# Designing a nanobody against a Pseudonocardia DsrE family protein

Target, a DsrE family protein from Pseudonocardia: MSSDRPVRVVVQHDTIDRDAVRAVTNLLRALPGARVRLVLHGPAVLTSRADLTELDDLPPEAEVVACRTALRDRGIDPADLRPDVGTVPSGVAEVVQLQHDGWSYLRV

Starting nanobody: QVQLQESGGGLVQAGGSLRLSCAASGSEYKLFAMGWYRQAPGKEREFVAGISLRGITDYADSVKGRFTISRDNDTVYLQMNSLKPEDTAVYYCAADEEAPYWESGALAYWGQGTQVTVSS

Predicted structure:
């Protein structure tokens, strides 16, 4: 197989649940080697808190970022975030920019 | 205002090893990406290695298998083994709050650089 670029997927998620982790797990099982970025919007940014468990089983090869606007709107202190969750200034802008850069989009 | 401070450069014989360190300070949010670039005299700056918050690594083909990047919070390390004279360069720490396209070199924050010299 020649050096194909890996499939790149941005996953948009805005609910407080484990559905995104399940979807990313299933995606990576089906498309091994895919690059995945989970973008947490709205209420879902609550799951980026270190004291919550919804992200515990996120596959280690997936990246996860939380929308800073949503974090500020909910009064979530950056110090309280899980150490492995990144942030972006605007979650919607991140999703748009990644699609512009050729990433496939998935909403769960 | 994020500041990056490199250390660990120096002179080493070919075949030897060096370990570079870079500490970041001043970031309000965790730095999503940290990495290393290098520039030899008369050449363009090139990507060496990068690492994300979740430990996902990327390497330039020229260093793969010889260099290992690792990270502890906002401190990044580059273990350089089996050094060759061609590895002689100023090594720059770079970081970004967002994931970069490593090849572009368009990261937001840069260190001052540390010299690595590999003699034969």
């Amino acid at each position: 197989m020649s050096s194909d670029r890996p499939v790149r997927v941005v996953v948009q998620h805005d609910t407080i649940d484990r559905d995104a982790v399940r979807a990313v797990t299933n995606l990576l099982r089906a498309l091994p080697g895919a690059r995945v970025r989970l973008v947490l919007h709205g209420p879902a940014v609550l799951t980026s808190r270190a004291d919550l468990t919804e992200l515990d089983d996120l596959p280690p090869e997936a990246e996860v970022v939380a929308c800073r606007t949503a974090l500020r709107d909910r009064g979530i202190d950056p110090a309280d975030l899980r150490p492995d969750v990144g942030t972006v200034p605007s979650g919607v802008a991140e999703v748009v920019q990644l699609q512009h850069d050729g990433w496939s989009y998935l909403r769960v | 205002q994020v500041q990056l401070q490199e250390s660990g450069g120096g002179l080493v014989q070919a075949g030897g090893s060096l370990r570079l360190s870079c500490a970041a300070s001043g970031s309000e949010y965790k730095l999503f990406a940290m990495g290393w670039y290098r520039q030899a005299p008369g050449k363009e700056r090139e990507f060496v290695a990068g690492i994300s918050l979740r430990g996902i690594t990327d390497y330039a083909d020229s260093v793969k298998g010889r260099f290992t990047i690792s990270r502890d919070n906002d401190t990044v390390y580059l273990q350089m083994n089996s050094l060759k004279p061609e590895d002689t360069a100023v090594y720059y720490c770079a970081a970004d709050e967002e994931a970069p396209y490593w090849e572009s070199g368009a990261l937001a924050y840069w260190g001052q650089g540390t010299q690595v010299t590999v003699s034969s």

The site spans target strands carrying R35, R37, E63 and V65, loops at 58–62 and 81–85, and helical residues including R68, P78 and D101. All structures and binding effects here are computed, not measured.

Numbering runs sequentially along each chain, without an antibody scheme. Mutations are always in the nanobody, and each variant is compared with the parent sequence, the best design so far.

## CDR1 and CDR2 at the strands and loops

Problem: Binder R54 hydrogen-bonds to the backbone of target L58, P59 and A62 and forms a salt bridge with D84. Binder D58 pairs with target R35. What does R54Q/D58I do?

Solution: It comes out far behind in the prediction, with no reliable pose. Both salt bridges become impossible, a plausible cause, though the two mutations cannot be judged separately.

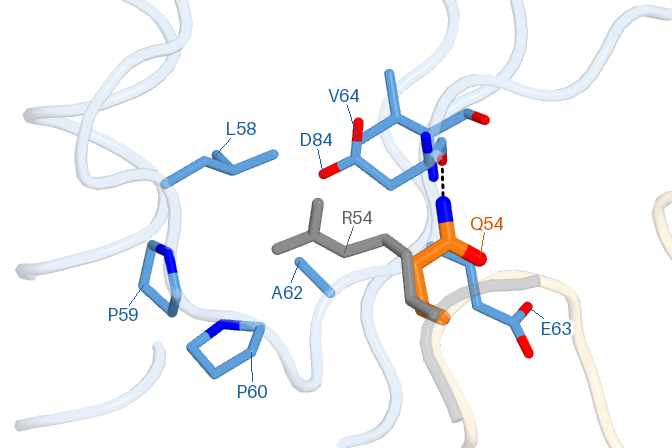
R54Q near target L58, P59, A62 and D84, with the old side chain gray, the new one orange and target residues blue. Each close-up shows one of several predicted models, with close polar atoms joined by dashes; a bond that most other predictions lack is treated as absent in the text.

Problem: Binder F32 rests on target E63 and V65, and binder L53 on target D84. How does F32Y/L53V fare?

Solution: The prediction puts it behind, and its placement is uncertain. An added hydroxyl or a shorter, branched side chain may fit poorly here.

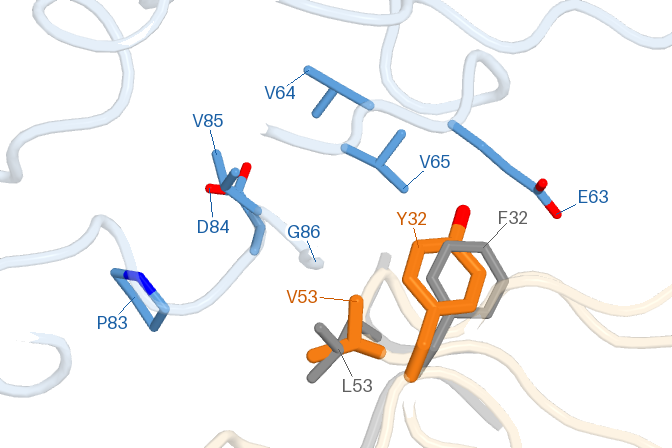
F32Y/L53V near target E63, V65 and D84.

Problem: Binder S52 hydrogen-bonds to target E63, while binder D58 still pairs with target R35. What follows from S52A/D58L?

Solution: This variant falls far behind in the prediction and finds no dependable pose. Two polar contacts are removed, perhaps with too little packing in return.

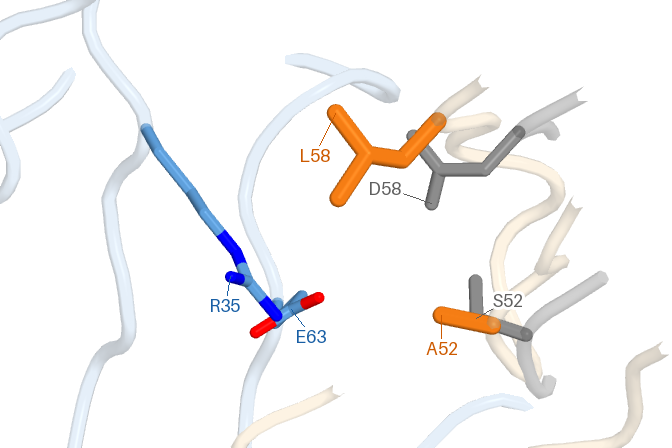
S52A/D58L near target R35 and E63.

Problem: Binder I56 lies against target E61 and E63, near the contacts of binder F32 and S52. What about F32L/S52Y/I56R?

Solution: It comes out ahead in the prediction and becomes the parent sequence. L32 keeps target V65, Y52 packs against E63, and R56 lies along R35 despite their like charges. Packing may compensate for the lost hydrogen bond, but no mutation is isolated.

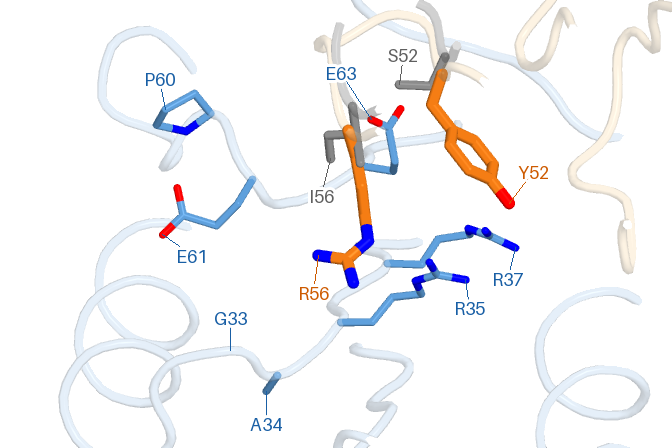
I56R and S52Y near target R35, E61 and E63.

Problem: Binder K30 grazes target P83 and V85, Y52 covers target E63, and D58 pairs with target R35. Where does K30R/Y52L/D58E land?

Solution: Ahead in the prediction, so all three mutations are carried forward. R30 hydrogen-bonds to the target L81 backbone and packs against P83, and L52 retains E63. Binder E58 has no lasting contact, and L32 loses its packing on target V65. Arginine's reach may help, and the position 58 salt bridge appears dispensable here.

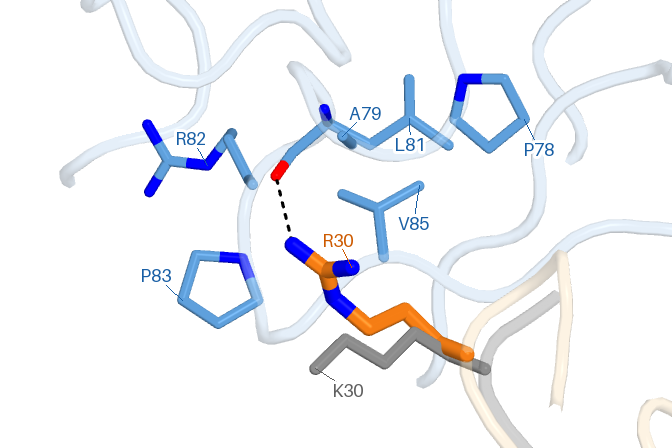
K30R near target L81, P83 and V85.

## CDR3 and its neighbors across the strand face

Problem: Binder L53 touches target D84 and V85. Binder E98 sits against target P89, near the like-charged E94. What happens with L53H/E98V?

Solution: The variant ends far behind in the prediction, without a trustworthy pose. Any relief of charge repulsion is apparently outweighed, perhaps by disturbed packing at either position.

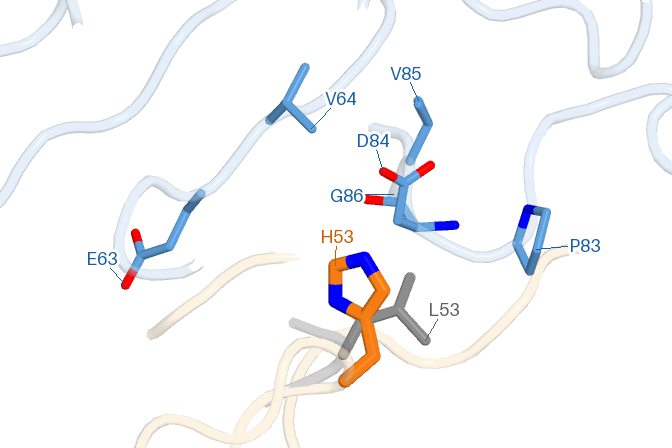
L53H near target D84 and V85.

Problem: Binder L32 now only brushes target E63, V65 and G86, and binder A99 hardly reaches target R37. How does L32A/A99F compare?

Solution: It moves ahead in the prediction and is the new parent sequence. A32 makes no lasting contact, while F99 spreads across target R37, E63 and V65. The ring probably covers the valine and the nonpolar stems of the charged residues, possibly using room freed at 32.

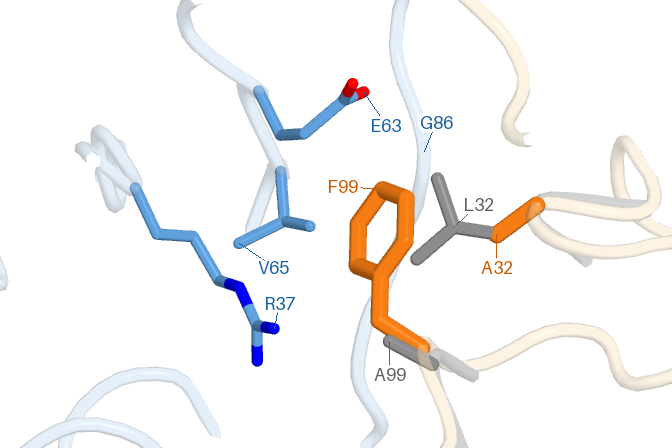
A99F and L32A near target R37, E63 and V65.

Problem: Binder E28 skims target P78, and F99 covers the strands. Binder Y101 hydrogen-bonds to target D101 and W103. What does E28K/F99A/Y101R bring?

Solution: It comes out behind in the prediction. K28 gains packing on target P78, but A99 scarcely reaches R37 and R101 holds no stable contact. Losing both aromatic side chains likely outweighs the gain.

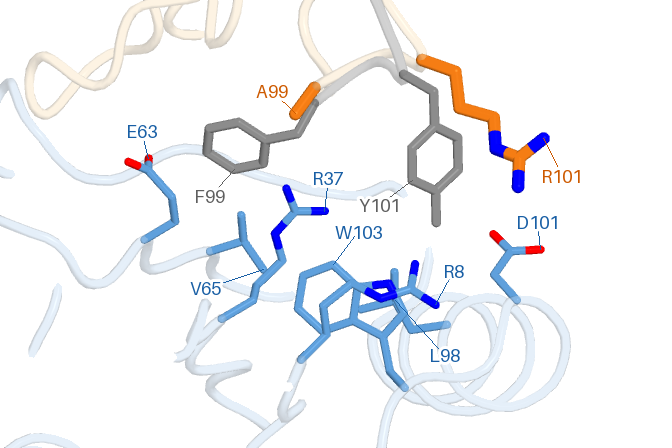
Y101R and F99A near target R37, V65, D101 and W103.

Problem: Binder L52 packs against target E63, and Y101 bonds to target D101 and W103. What is the effect of L52Y/Y101F?

Solution: The parent sequence stays ahead in the prediction. Y52 keeps target E63 and adds a hydrogen bond to R35, whereas F101 loses its hold. This suggests that the hydroxyl of Y101 matters, although position 52 may contribute.

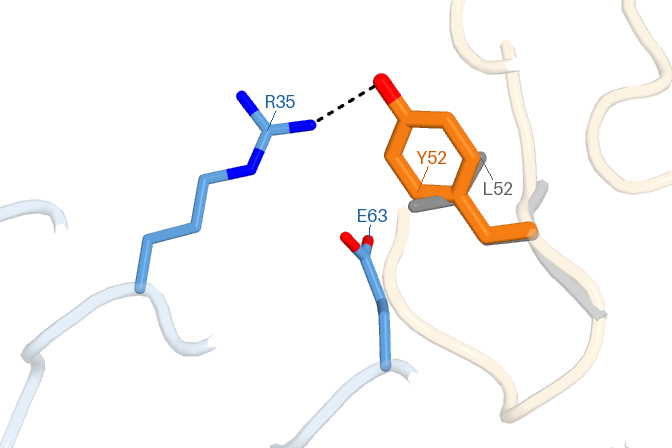
L52Y near target R35 and E63.

Problem: Binder R30 bonds to the target L81 backbone, and Y101 engages target D101 and W103. How about R30K/Y101G?

Solution: The prediction leaves it far behind. K30 still touches target P83 but loses the hydrogen bond, and G101 has no persistent contact. Weakening two separate attachment points probably explains this.

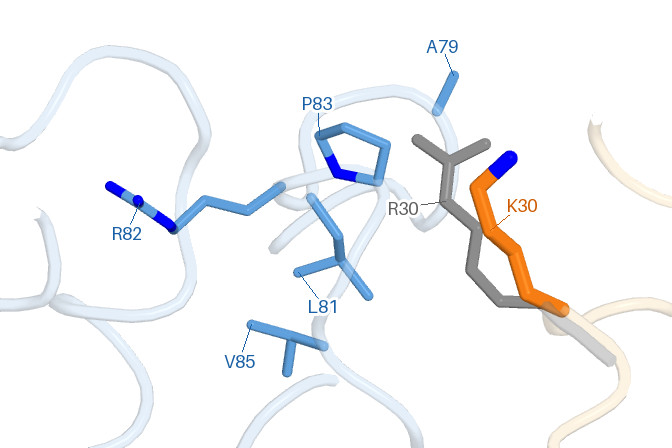
R30K near target L81 and P83.

Problem: Binder E58 has no regular partner, F99 covers target R37, E63 and V65, and Y101 holds target D101 and W103. What does E58D/F99A/Y101R do?

Solution: It trails far behind in the prediction. D58 recovers no salt bridge, while A99 and R101 only graze target R37 and D101, respectively. The missing rings are again the likely cost. The contacts do not establish why this falls further than E28K/F99A/Y101R.

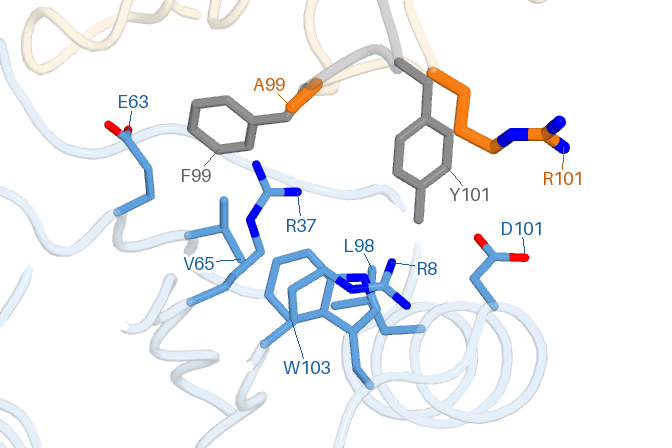
Y101R and F99A near target R37, E63, D101 and W103.

Problem: Binder L52, E98 and Y101 touch target E63, P89 and the D101–W103 pair, respectively. Where does L52S/E98D/Y101R finish?

Solution: Far behind in the prediction. S52 hydrogen-bonds to target E63 and R101 forms a salt bridge with D101, but D98 merely brushes T87, V88 and P89. The new polar contacts seemingly cannot replace the lost packing and the bond to target W103.

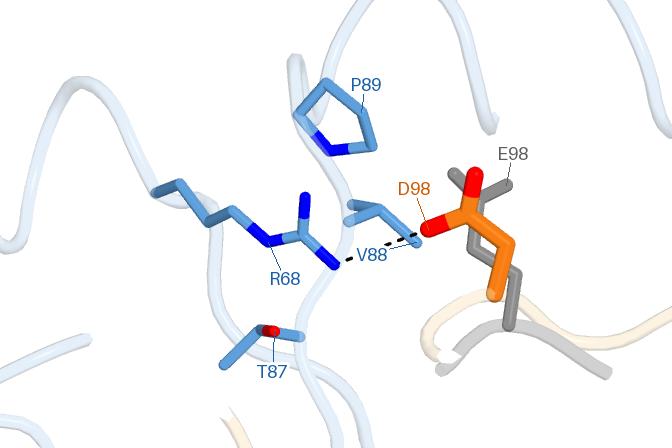
E98D near target T87, V88 and P89.

## CDR2 at the 58–62 loop

Problem: Binder R54 bridges the target's 58–62 loop and D84, while binder R56 lies along target R35. What comes of R54K/R56S?

Solution: This pair comes out far behind in the prediction. K54 touches target P60 and D84 without the backbone bonds or salt bridge, and S56 loses contact. A new bond from the binder P100 backbone to target R35 does not compensate. Lysine keeps the charge but probably cannot replace arginine's several hydrogen-bond donors.

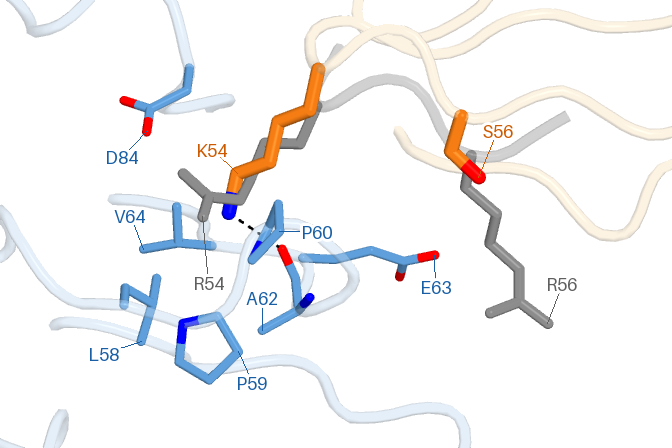
R54K/R56S near target L58, P59, P60, A62 and D84.

## Around target R37 and V65

Problem: Binder E98 rests on target P89, and F99 on target R37, E63 and V65. How does E98D/F99L do?

Solution: In the prediction it drops far behind. L99 keeps target R37 and E63 but not V65, D98 makes only glancing contacts, and binder Y101 loses its hydrogen bond to target D101. Together the mutations may unsettle CDR3.

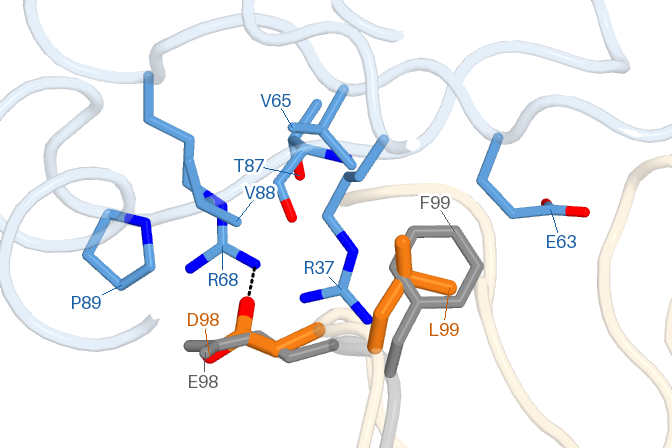
F99L and E98D near target R37, E63, V65 and P89.

Problem: Binder Y59 has no steady partner, and F99 lies over target R37, E63 and V65. What results from Y59V/F99D?

Solution: It comes out far behind in the prediction. V59 stays out of contact. D99 forms salt bridges with target R35 and R37 but sits near the negative E63. Binder Y101 releases target D101, and binder L53 releases target V85. Nonpolar cover probably suits this patch better than charge, though V59 could also disturb the nanobody.

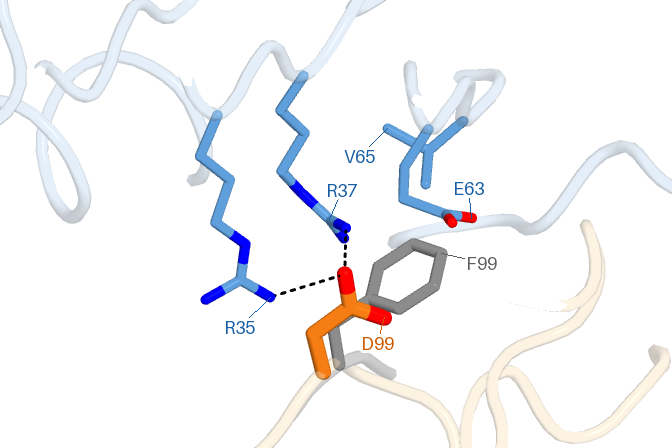
F99D near target R35, R37 and E63.

Problem: Binder E28 just reaches target P78, and F99 spans target R37, E63 and V65. What about E28Y/F99I?

Solution: It comes out ahead in the prediction and is kept. Y28 packs against target P78, a natural partner for an aromatic ring. I99 retains target R37 and E63 without V65, and binder L53 also loses target V85. Position 99 thus need not be aromatic, although the gain could come from Y28.

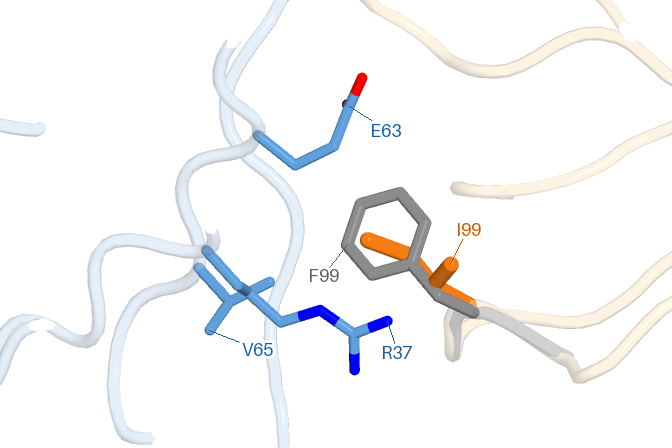
F99I near target R37, E63 and V65.

## The whole interface

That variant is the best overall, far ahead of the start in the prediction and with a confidently modelled interface. It carries E28Y/K30R/F32A/S52L/I56R/D58E/A99I.

Final nanobody: QVQLQESGGGLVQAGGSLRLSCAASGSYYRLAAMGWYRQAPGKEREFVAGILLRGRTEYADSVKGRFTISRDNDTVYLQMNSLKPEDTAVYYCAADEEIPYWESGALAYWGQGTQVTVSS

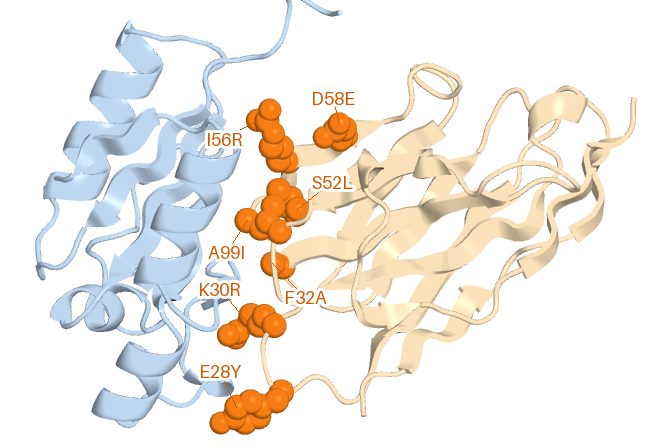
The final complex, with the target pale blue, the binder pale orange and side chains that differ from the start as orange spheres.

The predictions favor arginine at binder 54, tying the target's 58–62 loop to D84, and at binder 30, bonding to the backbone of target P78 and L81. They favor tyrosine at binder 101 for target D101 and W103, at 28 for target P78, and at the unmutated 29 for target R68, R72, P78 and T87.

On the charged strands, they favor substantial nonpolar side chains: isoleucine or phenylalanine at binder 99 and leucine at 52. Binder L53, R56 and E98 are worth retaining against target D84, R35 and P89, respectively, while position 32 can be small.

The predictions disfavor replacing R54 or Y101, shortening E98, and putting alanine or aspartate at 99, even where a new salt bridge appears. Because mutations always came in groups, each preference remains an inference.